Designing a minibinder against an AraC/XylS-type helix-turn-helix protein

The surface that this binder covers is largely helical, with tryptophan, leucine and alanine side chains lying among several arginines. It belongs to an HTH araC/xylS-type domain-containing protein from unclassified Acidobacteriota.

Target sequence: METLRRYIAQWPEGRTGWLAGARDPEVGKALALMHRQPAHPWTLAGLAKEAGISRSVLAERFRHFLDAPPMTYLTGWRLQLGARMLGTTSRSVAQVAAEVGYESEPAFKRAFGVPPAKFRRQSRSSTAPRRTAKTRTRRAPMRQHVSGR

Starting binder, 65 residues: SIEKAFEKAFKKVIKEGYDNPDKAEAELLAYMIEKLASGKFNVSDEEFERLMKKYKKEIEEYYQQ

Predicted complex (target, then binder):
């Protein structure tokens, strides 16, 4: 569970090569589409069409910049977003799965690798490492809630 | 400037009224990826990352109220 939380806290932009990929006009366009519309039924062909390049060129550039195929990257993003939503909302697992682009709850559970309901309970109780927003926390690089409301 | 673009994106995302902070952050990120890919902004990777972290935190603070 703690490893999964670290994974969630590491947005894709912190990965080696990610910003170089985001600056590339074709890879950046594909990334923006994936991040904005994770639930859209993207295919490699659809993303390549929107980026204005062939499927093989898109796959090659994703491997070059991101060390992953485009559809593998999308799967990772959907799982990251789904895990965060399970921890921050009371939406059902089925709702979260649909909102991040999985066709079914079983497909989402299989890809997630940990029972989502178990993760949600542990996330809520895992505020046990009690670094509140008003107290210095190790997770906020910038001082949080300086307004003190 | 890139900082002004972040501020505009943040305000737009808040105005759109997403029902949780994670969707709001995803939209912010997508908007800023489009800005990077446009080539119109001269920003270092370090400054971009700093601003992204700043505005993600501001989204989270907005949703904690």
């Amino acid at each position: 569970m703690e490893t999964l939380r670290r994974y969630i806290a590491q947005w894709p932009e912190g990965r080696t090569g990610w910003l170089a990929g985001a600056r590339d006009p074709e890879v950046g366009k594909a990334l923006a589409l994936m991040h904005r519309q994770p639930a859209h039924p993207w295919t490699l062909a659809g993303l390549a069409k929107e980026a204005g390049i062939s499927r093989s060129v898109l796959a090659e550039r994703f491997r070059h910049f991101l060390d992953a195929p485009p559809m593998t990257y999308l799967t990772g993003w959907r799982l990251q977003l789904g895990a965060r939503m399970l921890g921050t909302t009371s939406r059902s697992v089925a709702q979260v799965a649909a909102e991040v682009g999985y066709e079914s709850e079983p497909a989402f559970k299989r890809a997630f690798g940990v029972p989502p309901a178990k993760f949600r309970r542990q996330s809520r109780s895992s505020t046990a490492p009690r670094r509140t927003a008003k107290t210095r926390t190790r997770r906020a690089p910038m001082r949080q809630h300086v307004s003190g409301r | 400037s890139i900082e002004k673009a972040f501020e505009k994106a943040f305000k737009k995302v808040i105005k759109e009224g997403y029902d949780n902070p994670d969707k709001a952050e995803a939209e912010l990120l997508a908007y800023m990826i489009e800005k990077l890919a446009s080539g119109k902004f001269n920003v270092s990777d370090e400054e971009f990352e700093r601003l992204m972290k700043k505005y993600k935190k501001e989204i989270e603070e907005y949703y904690q109220q």

All structures and binding outcomes described here are computed rather than measured.

The binder meets the target mainly through its second and third helices and nearby loops. Each candidate is made from the best design so far and compared with it, and only improvements are carried forward. Residues belong to the binder unless marked as the target's.

Under Glu34Gln/Asp45Glu, the interface is predicted to become much weaker. Glu34 in helix 2 loses its salt bridge to target Arg36, and position 45 in helix 3, though still acidic, loses its bridge to target Arg23. Either loss could be responsible.

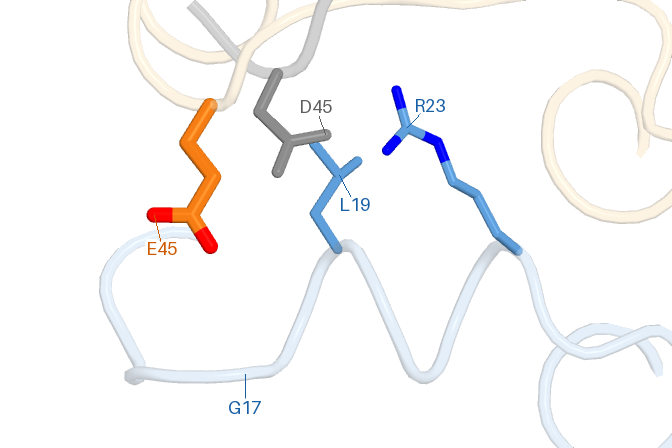
Asp45Glu beside target Leu19 and Arg23, with the old side chain gray, the new one orange and target residues blue. Dashes in these pictures mark polar contacts in a single prediction; some don't hold up in repeat predictions, and the text doesn't count them.

With Asp22Glu/Glu34Arg, predicted affinity falls sharply. Glu22 preserves the hydrogen bond to target Thr88, but Arg34 places a positive charge beside target Arg36. Trading attraction for repulsion is the likely cost.

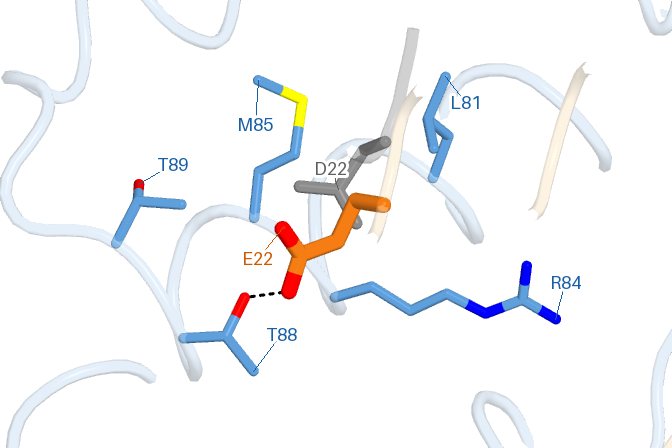
Asp22Glu beside target Arg84 and Thr88.

Against the best design so far, Asn20Ser/Ala26Arg/Ala37Lys is predicted to give a far poorer binder. No reliable complex emerges, so the new contacts are unknown. The alanines lay against target Trp77 and Gly28, where long, charged replacements may not fit.

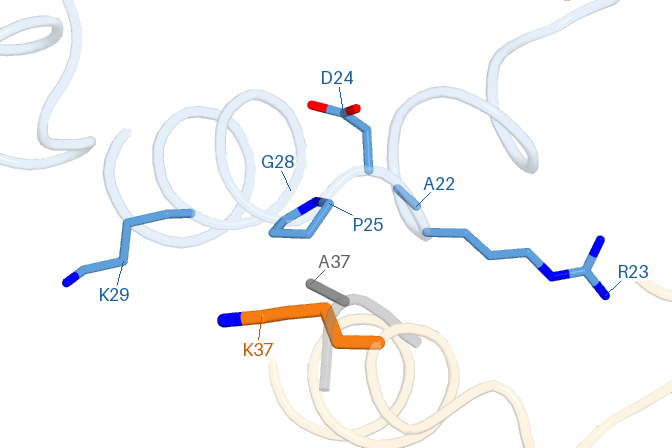
Ala37Lys near target Ala22, Pro25 and Gly28.

After Asp19Ser/Asp22Val/Glu27Ser, the modelled interface is more stable, and all three mutations are kept. In the loop, Ser19 replaces a salt bridge to target Arg91 with a hydrogen bond. Val22 rests against target Arg84 and Met85, plausibly a good setting for a nonpolar group. Ser27 gives up a bridge to target Arg36, which Tyr31 now contacts as the binder shifts. No single mutation can be credited.

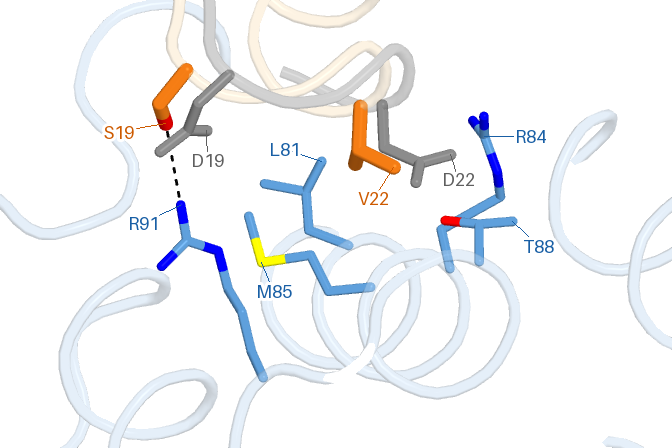
Asp22Val and Asp19Ser with target Arg84, Met85 and Arg91.

The candidate Leu29Tyr/Ala37Val/Glu49Pro is probably neutral for predicted binding and is set aside. Tyr29 gains a hydrogen bond to target Glu13, while position 37 loses its backbone hydrogen bond to target Ala22. Gains and losses may cancel.

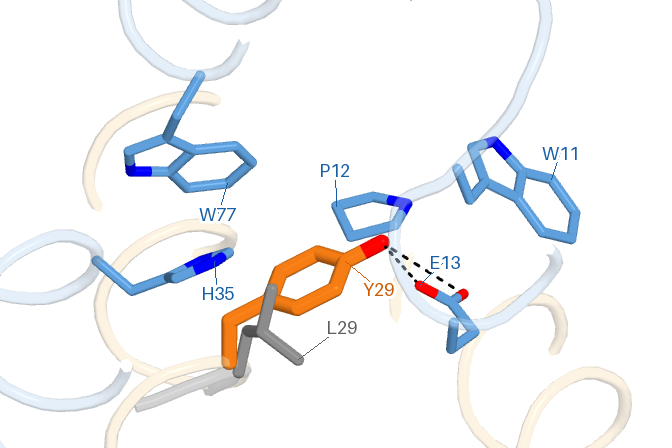
Leu29Tyr near target Glu13, His35 and Trp77, with the old binder laid onto the new pose.

Under Lys23His/Ser27Glu/Ile33Val, the interface is expected to weaken greatly. Glu27 restores its bridge to target Arg36, but His23 loses the one to target Glu99. Ile33 occupied a pocket formed by target Trp18, Gly28, Leu31, Ala32 and His35. The shorter valine no longer reaches the histidine and may underfill it.

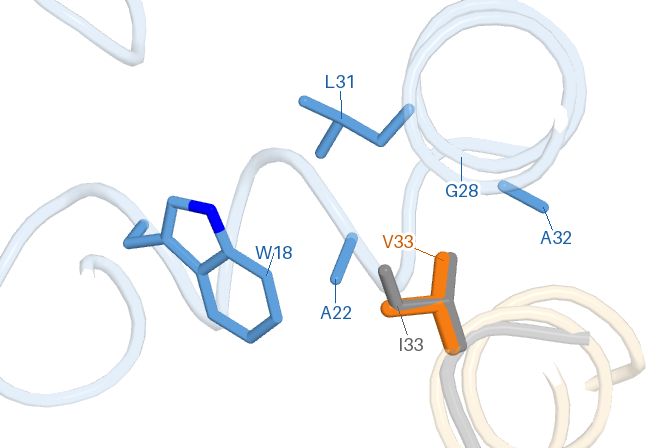
Ile33Val among target Trp18, Leu31 and Ala32, with the old binder laid onto the new pose.

When Leu29Arg/Ile33Arg/Phe48Tyr modifies the binder, computed affinity drops steeply. The binder cannot be placed with confidence. All three original residues touched target Trp18, and burying two arginines in this nonpolar region is probably costly.

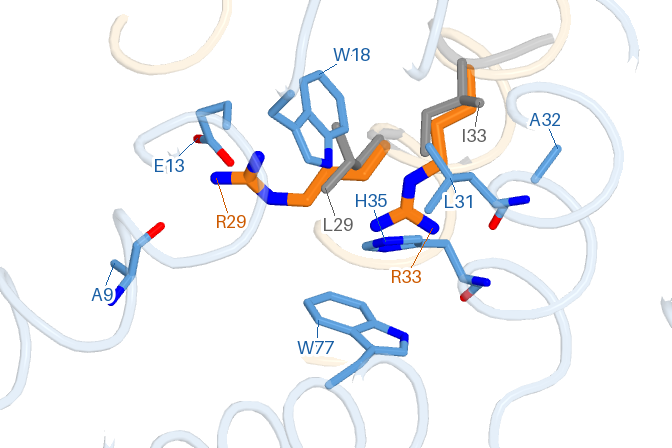
Ile33Arg and Leu29Arg near target Trp18 and His35, with the candidate laid onto the earlier design's pose.

Ala26Gly/Leu36Arg/Glu60Gly is predicted to leave a much poorer binder. Gly26 all but loses contact with target Trp77, Arg36 brings a like charge up to target Arg23, and Gly60 removes a salt bridge to target Arg84. Each could contribute.

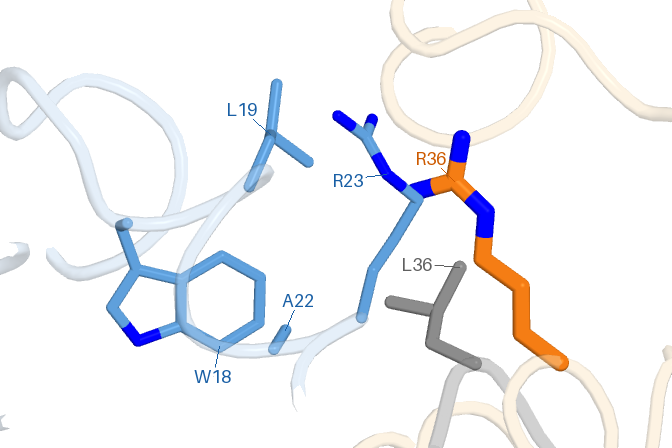
Leu36Arg beside target Leu19, Ala22 and Arg23.

After Asn20Tyr/Ala30Leu/Lys56Ile, the complex is predicted to be far less stable, and no dependable arrangement is found. Ala30 sat against target His35 and Arg36, where leucine may be too bulky. Isoleucine also cannot reproduce the salt bridge from Lys56 to target Glu13.

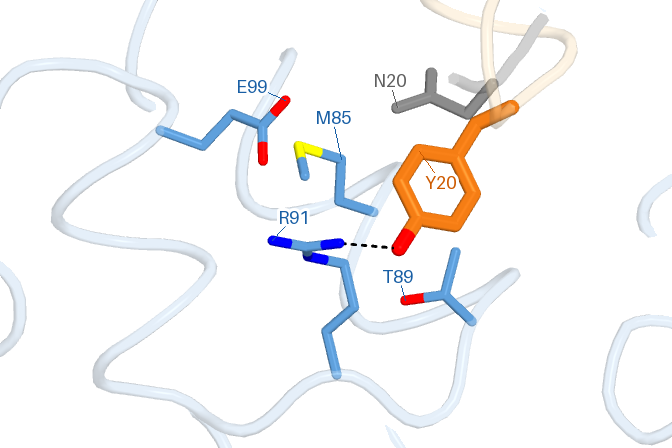
Asn20Tyr near target Thr89 and Arg91.

The candidate Ile33Leu/Ala37Leu/Asp45Leu is expected to bind less well. Leu33 misses target Gly28, and Leu37 reaches target Pro25 but loses the backbone bond to target Ala22. The binder shifts and sheds packing at Leu29, Leu36 and Phe48, suggesting that shape matters more here than added hydrophobicity.

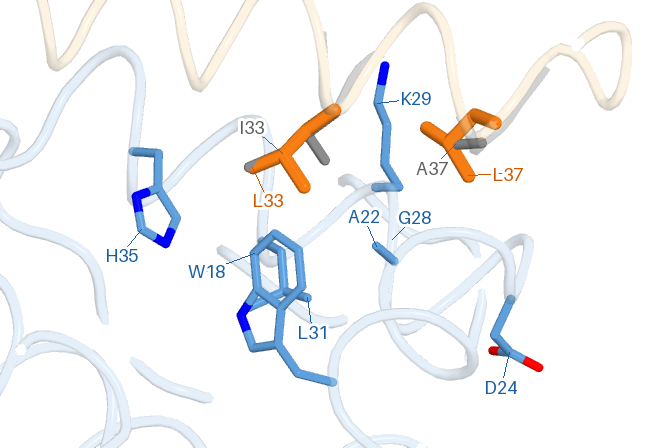
Ile33Leu and Ala37Leu with target Trp18, Ala22 and Gly28.

Under Leu36Trp/Val43Asp/Glu49Asn, the modelled interface becomes weaker. Trp36 keeps the leucine's neighbours and adds a hydrogen bond to the backbone of target Leu19, while Asp43 retains the loop's backbone bond to target Arg23. These contacts do not explain the decline.

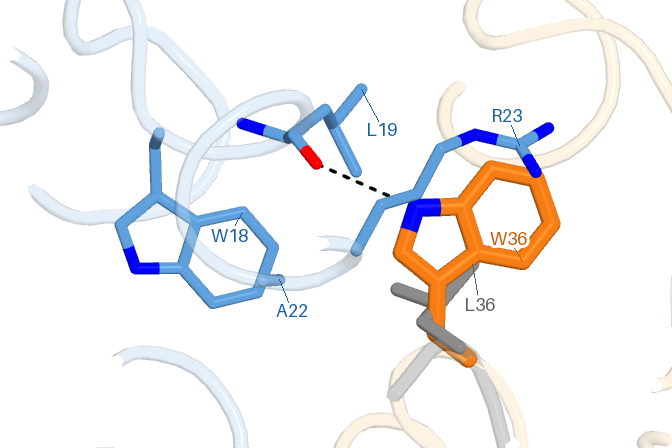
Leu36Trp beside target Leu19, Ala22 and Arg23.

With Glu25Phe/Glu34Ala/Phe41Tyr, predicted affinity falls a long way. The two glutamates take with them their salt bridges to target Arg84 and Arg36, and the bridges from Lys56 and Glu60 also break as the binder moves. So much lost charge pairing is a plausible cause.

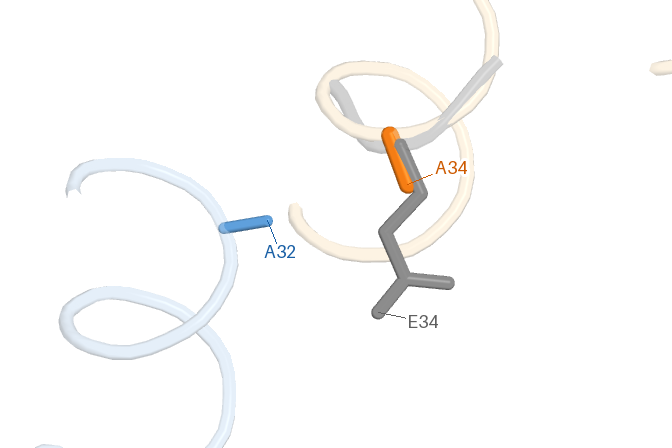
Glu34Ala beside target Ala32, with the old binder laid onto the new pose.

Against the best design so far, Val22Tyr/Glu25Arg/Ile33Leu is predicted to bind far more poorly. Arg25 presumably repels target Arg84, which the glutamate attracted. In addition, Tyr22 leaves target Met85, and Leu33 loses touch with target Gly28 and His35.

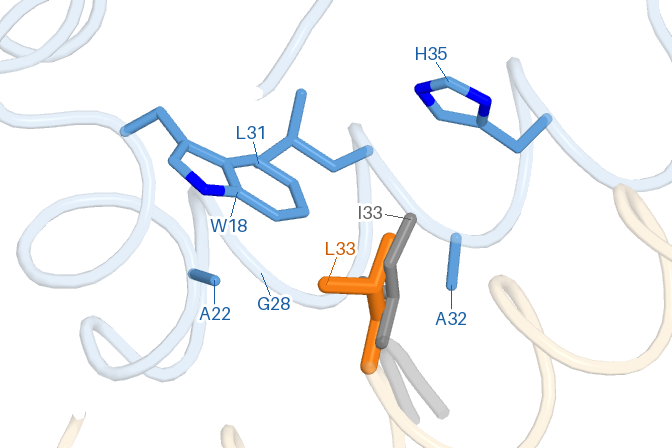
Ile33Leu among target Trp18, Gly28, Leu31 and His35.

After Ala37Leu/Val43Asp/Lys56Asn, the computed interface is less stable. Leu37 again lacks the backbone bond to target Ala22, and Asn56 loses the bridge to target Glu13. Ile33 also lifts from target Gly28, as though the larger leucine were propping the helix away.

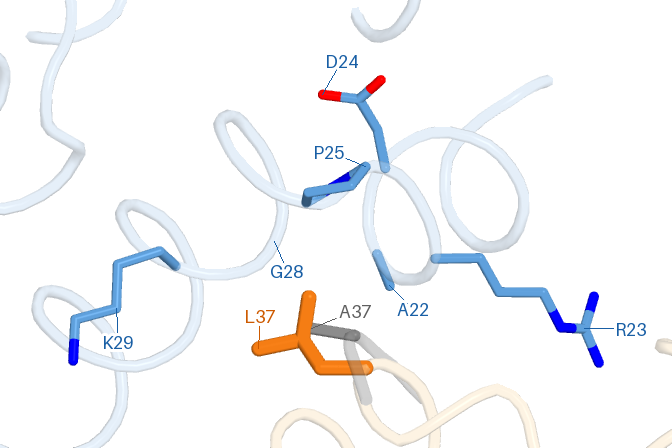
Ala37Leu near target Ala22, Pro25 and Gly28.

The candidate Ala30Ser/Ile33Leu is expected to be a much worse binder. Yet Ser30 adds hydrogen bonds to target Arg36 and the backbone of target Ala32, while Leu33 exchanges target Gly28 for target Ala22. The contacts leave so large a loss unexplained, although every candidate with Leu33 has fared poorly.

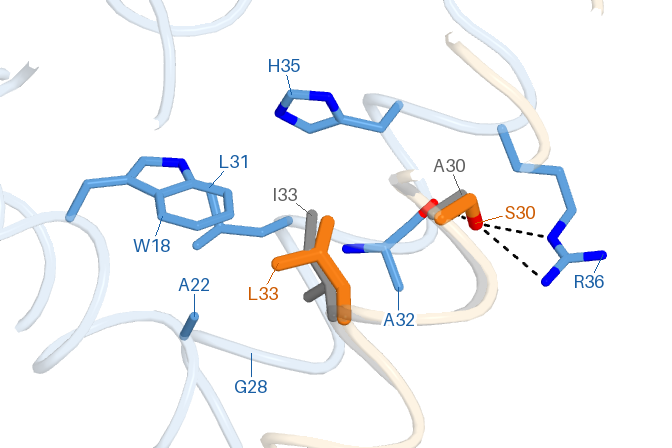
Ile33Leu and Ala30Ser with target Trp18, Ala32, His35 and Arg36.

Under Phe41Tyr/Met52Glu/Lys56Glu, the interface is predicted to become stronger, and these mutations are carried forward. The binder shifts, and helix 3 engages the target's N-terminus. Glu52 forms a salt bridge with target Arg5 and a hydrogen bond to its backbone. Glu56 gives up the lysine's partner, target Glu13, to pair with target Arg84 and bond to the backbone of target Leu4. Tyr41 only grazes target Arg23, so the glutamates seem the likelier contributors, though neither is tested alone.

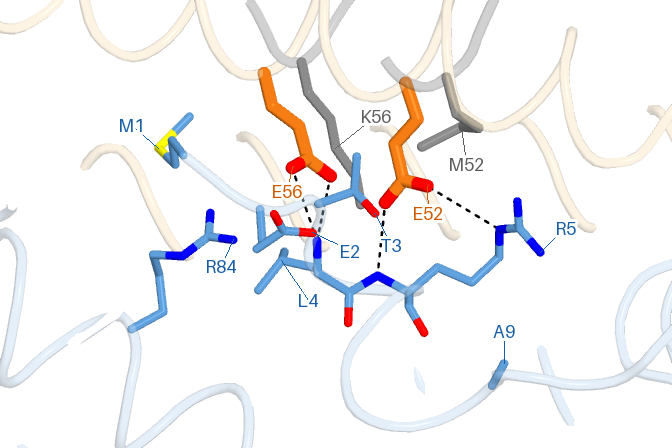
Lys56Glu and Met52Glu with target Thr3, Leu4, Arg5 and Arg84.

With Glu25Gln/Ala26Ser, predicted affinity rises, and both mutations are kept. Ser26 stays against target Trp77, reaches target Leu81, and hydrogen bonds to both the tryptophan and the backbone of target His35. Gln25 gives up a bridge to target Arg84, perhaps affordably now that Glu56 pairs with it. A small hydroxyl side chain appears to suit this site, but the two effects cannot be separated.

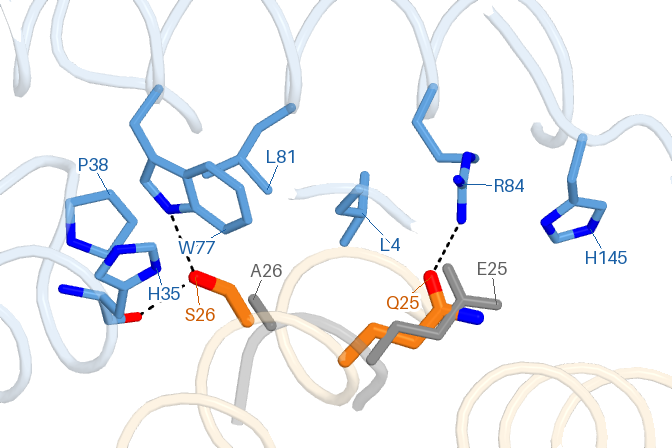
Ala26Ser and Glu25Gln with target His35, Trp77, Leu81 and Arg84.

Lys12Arg/Lys23Leu/Lys35Ala is predicted to leave binding about the same and is not retained. Positions 12 and 35 make no lasting contact with the target, and Leu23 lies on target Met85 as the lysine did.

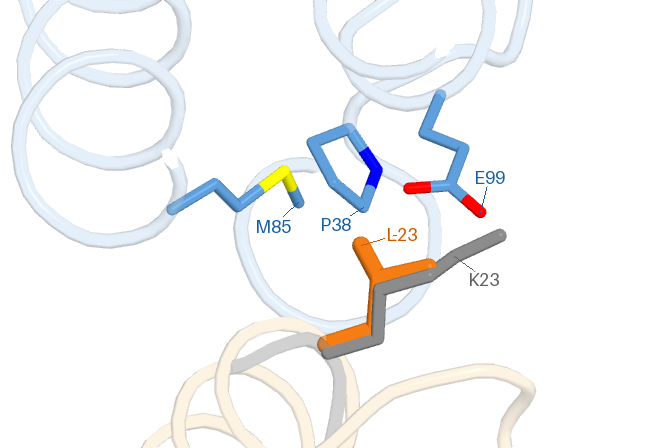
Lys23Leu near target Met85 and Glu99.

After Lys23Leu/Ala30Gly/Glu52Met, the modelled interface is about as stable as before, so the candidate is set aside. Gly30 loses most of its packing, and Met52 trades the bridge to target Arg5 for contact with target Leu4. A restored bridge between Asp45 and target Arg23 may help compensate.

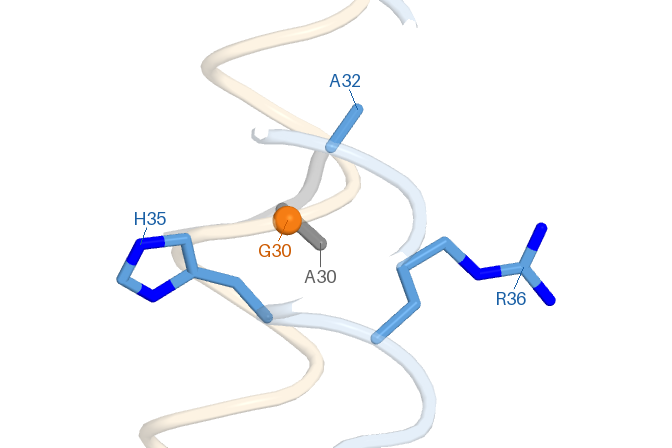
Ala30Gly beside target Ala32, His35 and Arg36.

The best design overall carries Asp19Ser/Asp22Val/Glu25Gln/Ala26Ser/Glu27Ser/Phe41Tyr/Met52Glu/Lys56Glu. Its interface is modelled with confidence, and it is predicted to bind far better than the starting design.

Final sequence: SIEKAFEKAFKKVIKEGYSNPVKAQSSLLAYMIEKLASGKYNVSDEEFERLEKKYEKEIEEYYQQ

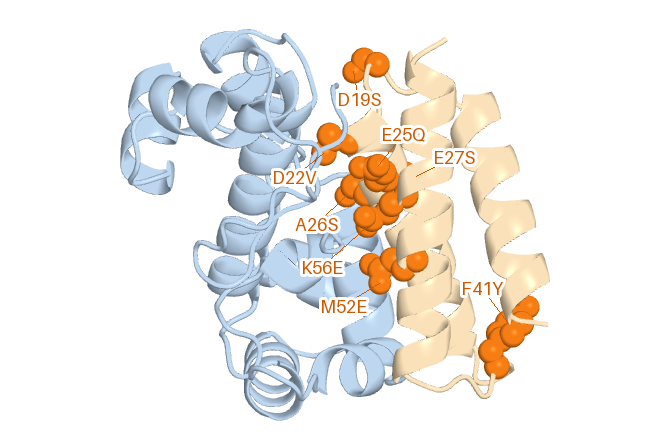
The whole final complex, with the target pale blue, the binder pale orange and side chains that differ from the start as orange spheres.

For this target, the predictions favor a closely fitted nonpolar centre: isoleucine at binder position 33, supported by Leu29, Leu36 and Phe48 around target Trp18, Leu19 and Ala22. They favor small residues where helix 2 approaches most closely, namely Ser26, Ala30 and Ala37, with Val22 against target Met85 and Ser19 beside target Arg91. Around this centre they favor acidic partners for the target's arginines, especially Glu34 for target Arg36, along with Glu56 for target Arg84 and the apparently more replaceable Glu52 for target Arg5.

Because the mutations come in groups, these preferences are inferences. With that caution, the predictions argue against replacing Ile33 or Glu34, against large side chains at positions 26, 30 and 37, and against arginine at binder positions 25, 34 and 36, where it faces an arginine of the target.